Researcher: The target is lysyl-tRNA synthetase from Thioalkalivibrio, and the binder is a 63-residue minibinder. What is the site like?

Target sequence: MNWRPGAGASRQPRARVNAAIRRFFARRGVLEVETPVLSRGAPLDPGVESWRAAAPGGATGYLQTSPEYPMKRLLASGSGDIYQIARVFRGEEQGRRHNPEFTLLEWYRLGYDDRRLMDEVQDLVQAVAAEDRAWAQPAGAAHCVAYAELFRSELGLDPLRCTVVQCKSAARNAGLELAGDLDRDGWLDALMALVLAPRFPADRLTFIVDYPESQAILARPSPRAAGCASRFELYWGDLELANGFHELTDPAVFLTRREADRARRKRQGQPIPEADEYFAQAMQSGLPDCAGVALGIDRLLMRLLDVDDITGVIDFPWERA

Starting design: MSIDIEEEVLRRFRLRRNASVTAITFKRDDKTYVLVYLKNPNRRRLLIFREEGDRLELVRRRA

Here is the predicted structure of the unmutated complex.
Amino acid sequence: MNWRPGAGASRQPRARVNAAIRRFFARRGVLEVETPVLSRGAPLDPGVESWRAAAPGGATGYLQTSPEYPMKRLLASGSGDIYQIARVFRGEEQGRRHNPEFTLLEWYRLGYDDRRLMDEVQDLVQAVAAEDRAWAQPAGAAHCVAYAELFRSELGLDPLRCTVVQCKSAARNAGLELAGDLDRDGWLDALMALVLAPRFPADRLTFIVDYPESQAILARPSPRAAGCASRFELYWGDLELANGFHELTDPAVFLTRREADRARRKRQGQPIPEADEYFAQAMQSGLPDCAGVALGIDRLLMRLLDVDDITGVIDFPWERA
Amino acid sequence: MSIDIEEEVLRRFRLRRNASVTAITFKRDDKTYVLVYLKNPNRRRLLIFREEGDRLELVRRRA
């Protein structure tokens, strides 16, 4: 391996994708922002440790895993609708569809719910794909299926009420044998990743909506389905492109969740990074009603260019960085 | 690299097995995988790695 960059063929497509994204949002009045990549606090996220850096004055800095916290601080300050093409870092995440450093498109729309934002996500993907007739185009309108309906129709499971035994049986019937103890959500996640997502049509977009409340992350409860949250994911074929929410705005709920996670880490002897107190203050000041989504630009390029390894769309993957 | 691929994955993520951390090895299409399931009171995460020679490659991540 030498000094030379890797995948040169993706430079022009990436530049054209970024330009198309900027035109898309300019026409819609969504402001491009830039927020810190290096912050004084980190969000608590199981299995994803923010990279640390020595920072001014002997402090610890954290490289962002998403621009979510500072973008929400902008919303709380009265920014209006915003988007960002942001570099993010998720250490130890390397594979055919993963690089430790990658690019997210993240945006927030005031007054939108998740369903209206999903329409905009589909419009954006289609507008970007249309920039070049040689690029892959999603076939037809996106499929939209509720999480619970997907499990019922494909596996005969009610994901809100099924037992671990029923999950194991459904997994075995689908050719998946796991020799270990998972709780119900663990089985549901395994079935989604290993059985259901691979069945999505390769040339189409699929939205999965109304995730179980136990998997809400920062989504508010769904008004359409009891026991579910207003969270969606977008797939193109079996490749997850985007994850979005009708955002939770209640600061008490946020603080309760943060304290529970910090307490768990303490009990287990895990590192407890510095809390992002400015984000907590912004939530207490008031996050306006909004929906938000993060879309992987590298993965979008992989689909547009029909490339099955992320190193084919990044000039400097980790091995060349 | 250690031949115990579950322990290698856990080491890379600075994790230890406990009530909140599960690691399971399984095979599919003649390839070896490790599934890591992480939970806390308010969030769950699934990571799936595939063995590629003497390396482990992340192939799925669910938040």

Modeller: It combines charged loops and helices with a hydrophobic patch around target L176, L178, L182 and L194. Every structure and binding outcome here is a computational prediction, not a measurement.

Researcher: The first mutant is R45K+A63I. Binder R45 pairs with target D45 and hydrogen-bonds to P46's backbone, while A63 grazes target I217 and R231.

Modeller: It underperforms in silico, so the starting design remains the baseline. K45 keeps the salt bridge but loses the hydrogen bond. I63 reaches target E240 and L241 while binder R62 loses contacts, suggesting a displaced tail.

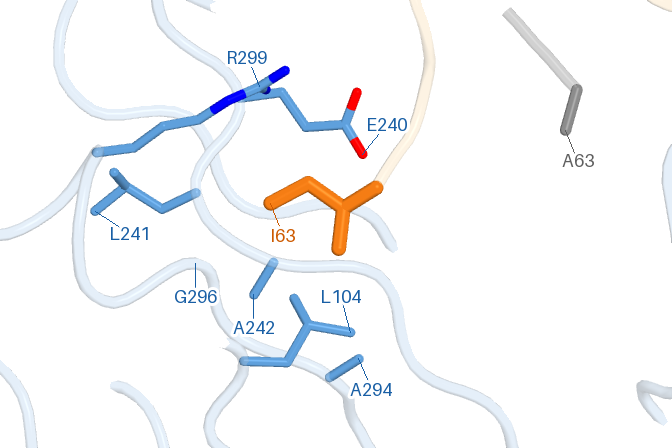
A63I near target E240 and L241, with the old binder overlaid on the new pose; old side chains are gray, new ones orange and target residues blue. In every panel, a dashed line is a polar contact in that particular model; the text counts only contacts that most of the models share.

Researcher: What about L38I+R62L+A63S? Binder L38 and A63 make glancing contacts; R62 pairs with target E233 but lies near R231.

Modeller: This is computed to be favorable and becomes the baseline. L62 rests against target D189, M192 and A193, I38 meets P46 and R264, and S63 stays peripheral. Removing charge beside R231 may help, though no replacement is isolated.

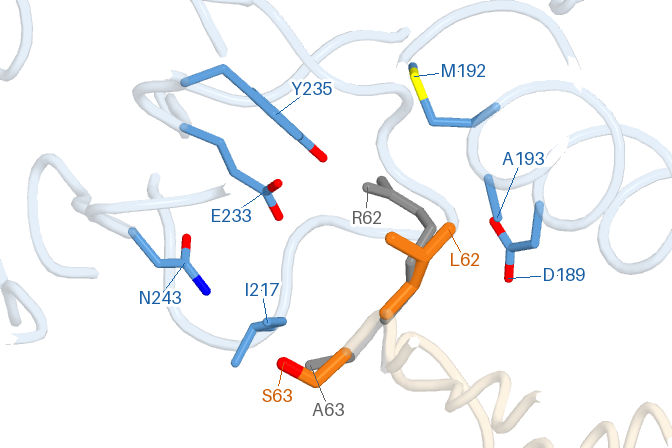
R62L and A63S with target M192, A193 and E233.

Researcher: Next is S20D+L46T. Binder S20 now only brushes target R264 and R267, and L46 lies against D189.

Modeller: The pair outperforms the baseline in silico and is carried forward. D20 forms a salt bridge with target R267, and T46 hydrogen-bonds to D189. Both plausibly give a charged neighbor a suitable polar partner.

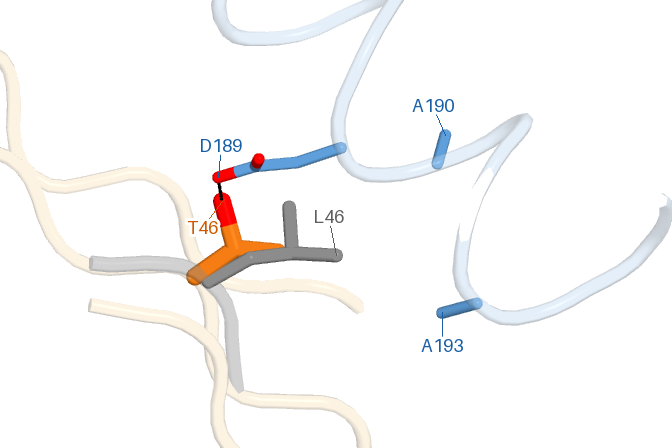
L46T beside target D189, A190 and A193.

Researcher: And L15M+T22V+R60A? Binder L15 touches target Q268, T22 hydrogen-bonds to D181's backbone, and R60 pairs with D238 near R97.

Modeller: The predicted result is about even, so the baseline stays. M15 and A60 make little contact, and V22 packs without the hydrogen bond. Losing the attraction to target D238 may be offset by relieving repulsion from R97.

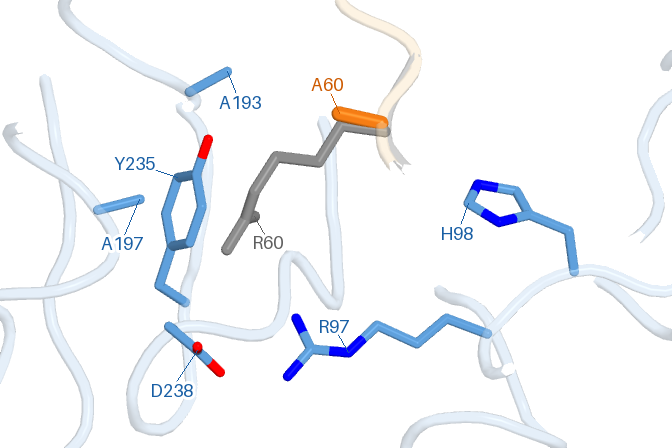
R60A with target R97, A193 and D238.

Researcher: How does N42D+R61Y fare? Binder N42 hydrogen-bonds to target R257, and R61 pairs with E93 near R90.

Modeller: It is computed to be neutral and is not kept. D42 gains a salt bridge to target R257, while Y61 touches E93 without one. Those changes may cancel.

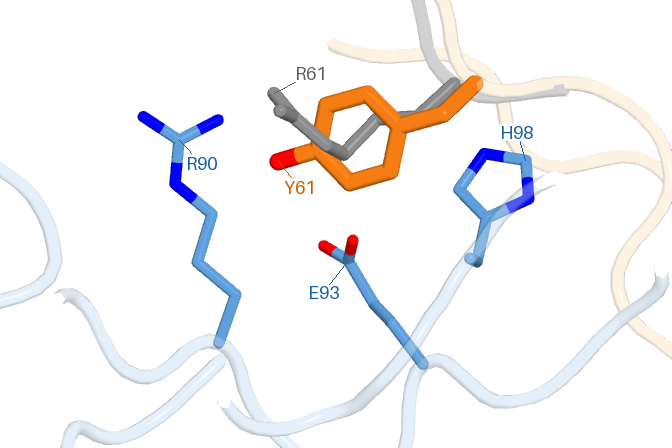
R61Y among target R90, E93 and H98.

Researcher: Consider N40T+T46L+F49Y. Binder N40 hydrogen-bonds to target D261 and R264, T46 does so to D189, and F49 skims E92.

Modeller: It underperforms badly in silico and is dropped. Y49 gains a hydrogen bond to target E92's backbone, but T40 and L46 merely pack. The lost polar contacts probably outweigh that gain.

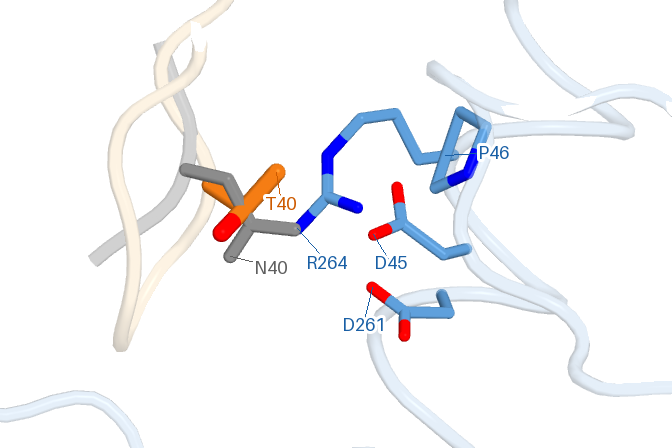
N40T near target D261 and R264.

Researcher: What of F26R+I38L+L58Y? Binder F26 sits on target L176, L178 and L194, and I38 grazes G47. L58 lies against E93 and H98, its backbone bonded to Q94's.

Modeller: This is computed to be strongly unfavorable, leaving the baseline in place. No reliable binding arrangement emerges. Arginine among leucines is a plausible cause, but so is a bulky tyrosine at 58.

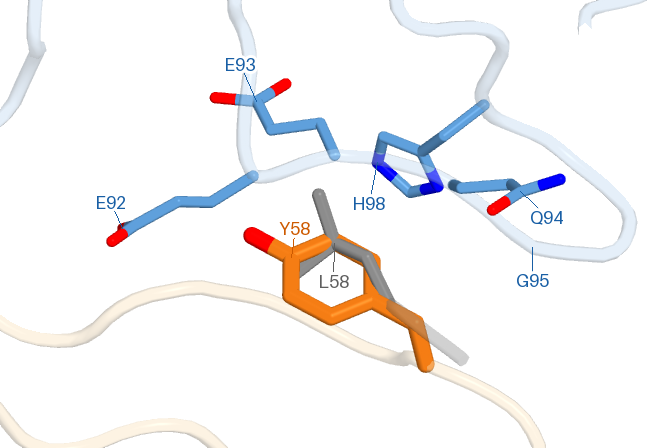
L58Y by target E93, Q94 and H98.

Researcher: Then E57M+L58A? Binder E57 touches target G95, next to L58's contacts with E93, Q94 and H98.

Modeller: It underperforms by a wide margin in silico and is discarded. M57 touches target Q94 and G95, and A58 keeps the backbone pairing. Those contacts explain little, although binder R44 also loses its salt bridge to target D189.

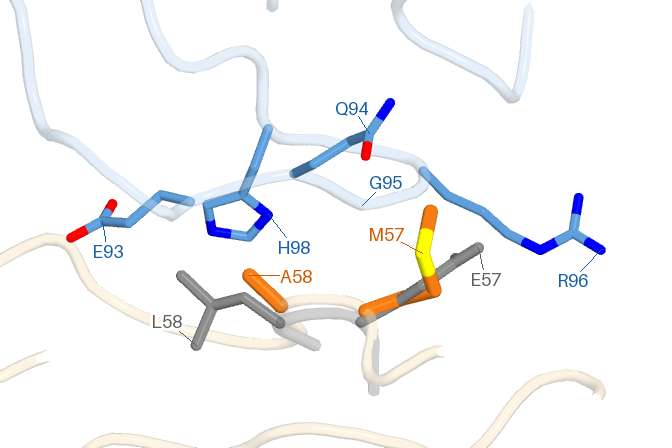
L58A and E57M along target E93 to H98.

Researcher: Now R45K+R60H. Binder R45 pairs with target D45; R60 pairs with D238, touches A193 and lies near R97.

Modeller: The mutant is computed to be favorable and becomes the baseline. Both salt bridges disappear, leaving K45 on target G47 and H60 on A193. Mostly neutral histidine may ease repulsion while packing better than alanine. R45K also appeared in an unfavorable mutant, so its contribution is uncertain.

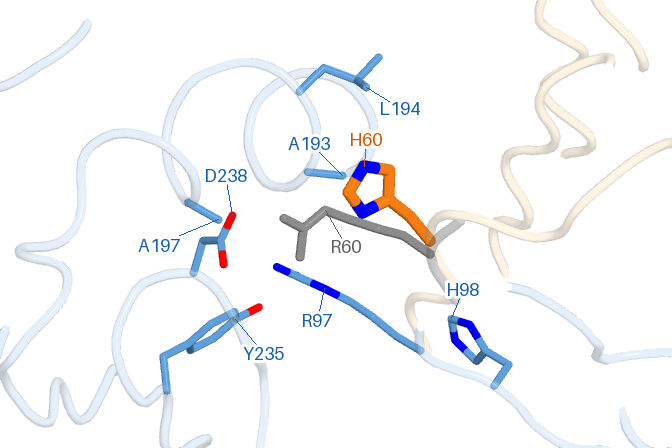
R60H with target R97, A193 and D238.

Researcher: What happens with N18P+R44K? Binder N18 hardly reaches target R267 and Q268; R44 pairs with D189 and hydrogen-bonds to Q215.

Modeller: It underperforms in silico, so neither replacement stays. P18 has no lasting contact. K44 retains the salt bridge without the hydrogen bond, and binder N42 loses its hydrogen bonds, suggesting that the loop is disturbed.

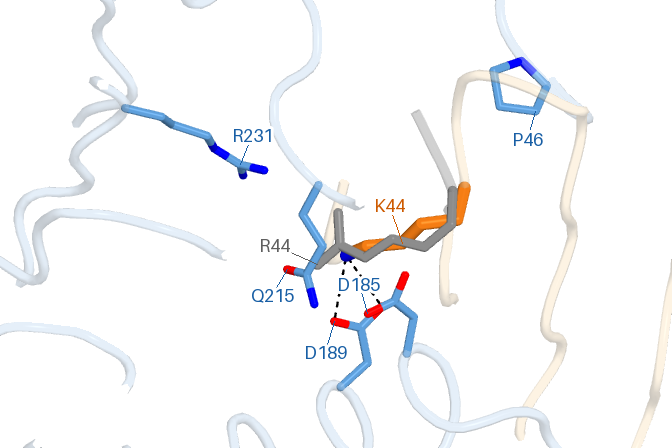
R44K near target D189, Q215 and R231.

Researcher: And F26R+L58H? Binder F26 still covers the target's leucine patch, and L58 adjoins its E93 and H98.

Modeller: That is computed to be highly unfavorable and is set aside. Again, the complex cannot be placed with confidence. Burying a charge at 26 could explain both F26R mutants, but each also changes L58.

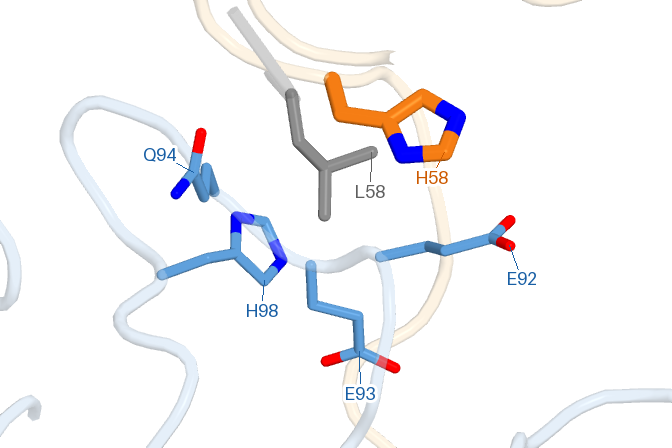
L58H beside target E93, Q94 and H98.

Researcher: How about A19P+T46L? Binder A19 has no persistent target contact, and T46 hydrogen-bonds to target D189.

Modeller: It underperforms sharply in silico, and the baseline holds. P19 stays out of contact, while L46 touches target D189 without bonding. Both T46L mutants point toward a useful hydroxyl here, though proline could also strain its own loop.

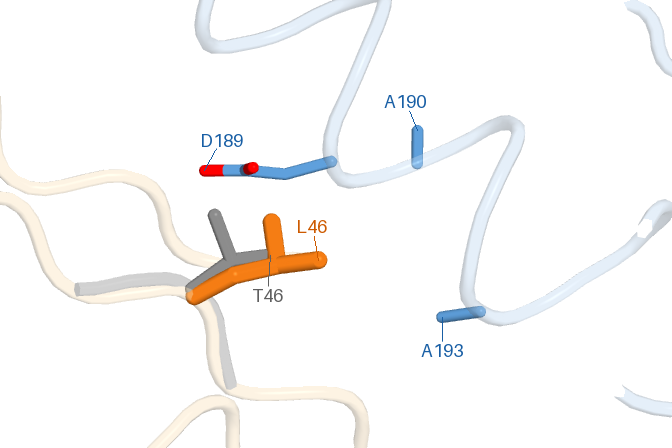
T46L with target D189, A190 and A193.

Researcher: Take I24V+L58V. Binder I24 rests on target G180 and L182, and L58 on E93 and H98.

Modeller: The combination is computed to be unfavorable and is not adopted. V24 meets target A179 and G180 but no longer L182; V58 keeps the same partners. The shorter side chains may fill the interface less well.

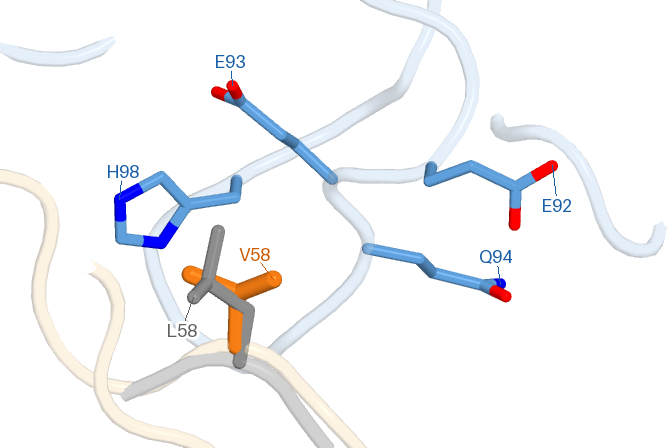
L58V near target E93, Q94 and H98.

Researcher: What about L15V+N42L? Binder L15 brushes target P46, Q268 and Q270, while N42 hydrogen-bonds to R257 and the backbones of E213 and I217.

Modeller: It underperforms in silico, so the baseline is unchanged. V15 just reaches target Q270, and L42 packs against L44, R257 and R258 without hydrogen bonds. Since aspartate at 42 was tolerated, polarity probably matters there.

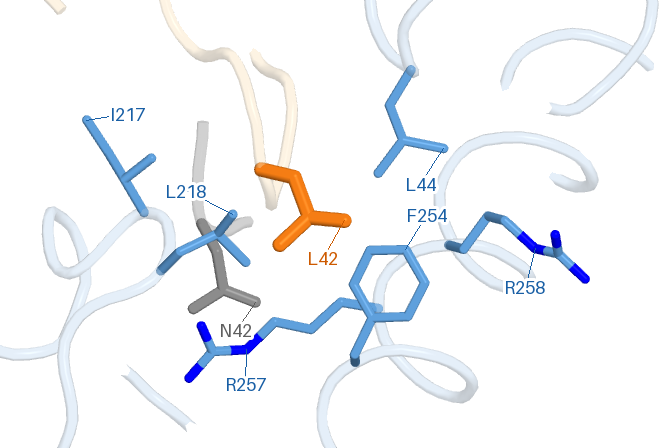
N42L near target L44, R257 and R258, with the old binder overlaid on the new pose.

Researcher: And L35K+N40Y? Binder L35 contacts target L182, and N40 hydrogen-bonds to D261.

Modeller: This is computed to be very unfavorable and yields no trustworthy pose, so it is dropped. Lysine may disrupt hydrophobic packing, or tyrosine may fit poorly where asparagine bonded.

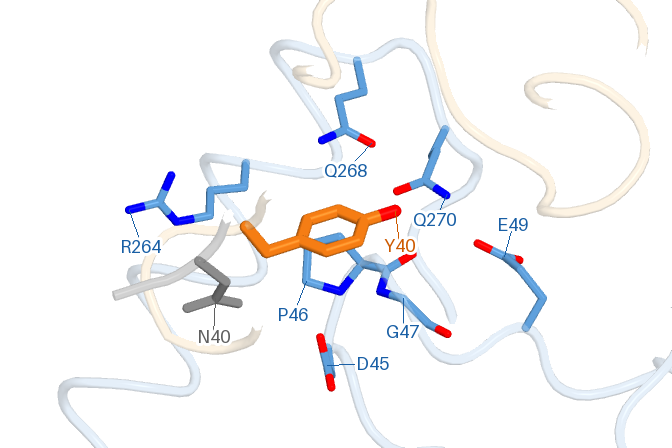
N40Y near target R264 and Q268, with the mutant overlaid on the earlier design's pose.

Researcher: Which design is best overall?

Modeller: The one carrying S20D+L38I+R45K+L46T+R60H+R62L+A63S. It far outperforms the starting design in silico, with a confidently predicted interface.

Final design: MSIDIEEEVLRRFRLRRNADVTAITFKRDDKTYVLVYIKNPNRRKTLIFREEGDRLELVHRLS

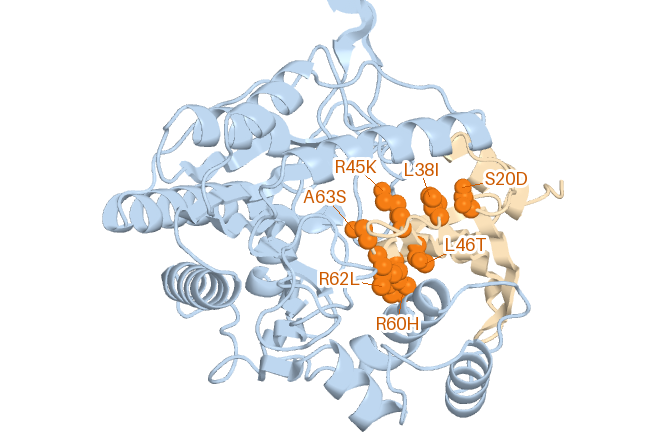
The whole final complex, with the target pale blue, the binder pale orange and side chains differing from the start as orange spheres.

Researcher: So what does this target want from a binder?

Modeller: The predictions favor hydrophobic binder residues I24, F26 and L35 on the target's leucine patch, L58 beside target E93 and H98, and L62 against M192 and A193. They also favor matched polar partners: binder D20 for target R267, N40 for D261, N42 for R257, and R44 and T46 for D189.

They lean against charges on the leucine patch, resizing binder L58, and trading hydrogen bonds at binder 40, 42 or 46 for packing alone. Arginine at binder 60 or 62 appears dispensable, as each faces a target arginine despite its salt bridge. Every mutant combines replacements, so these preferences for individual positions remain inferences.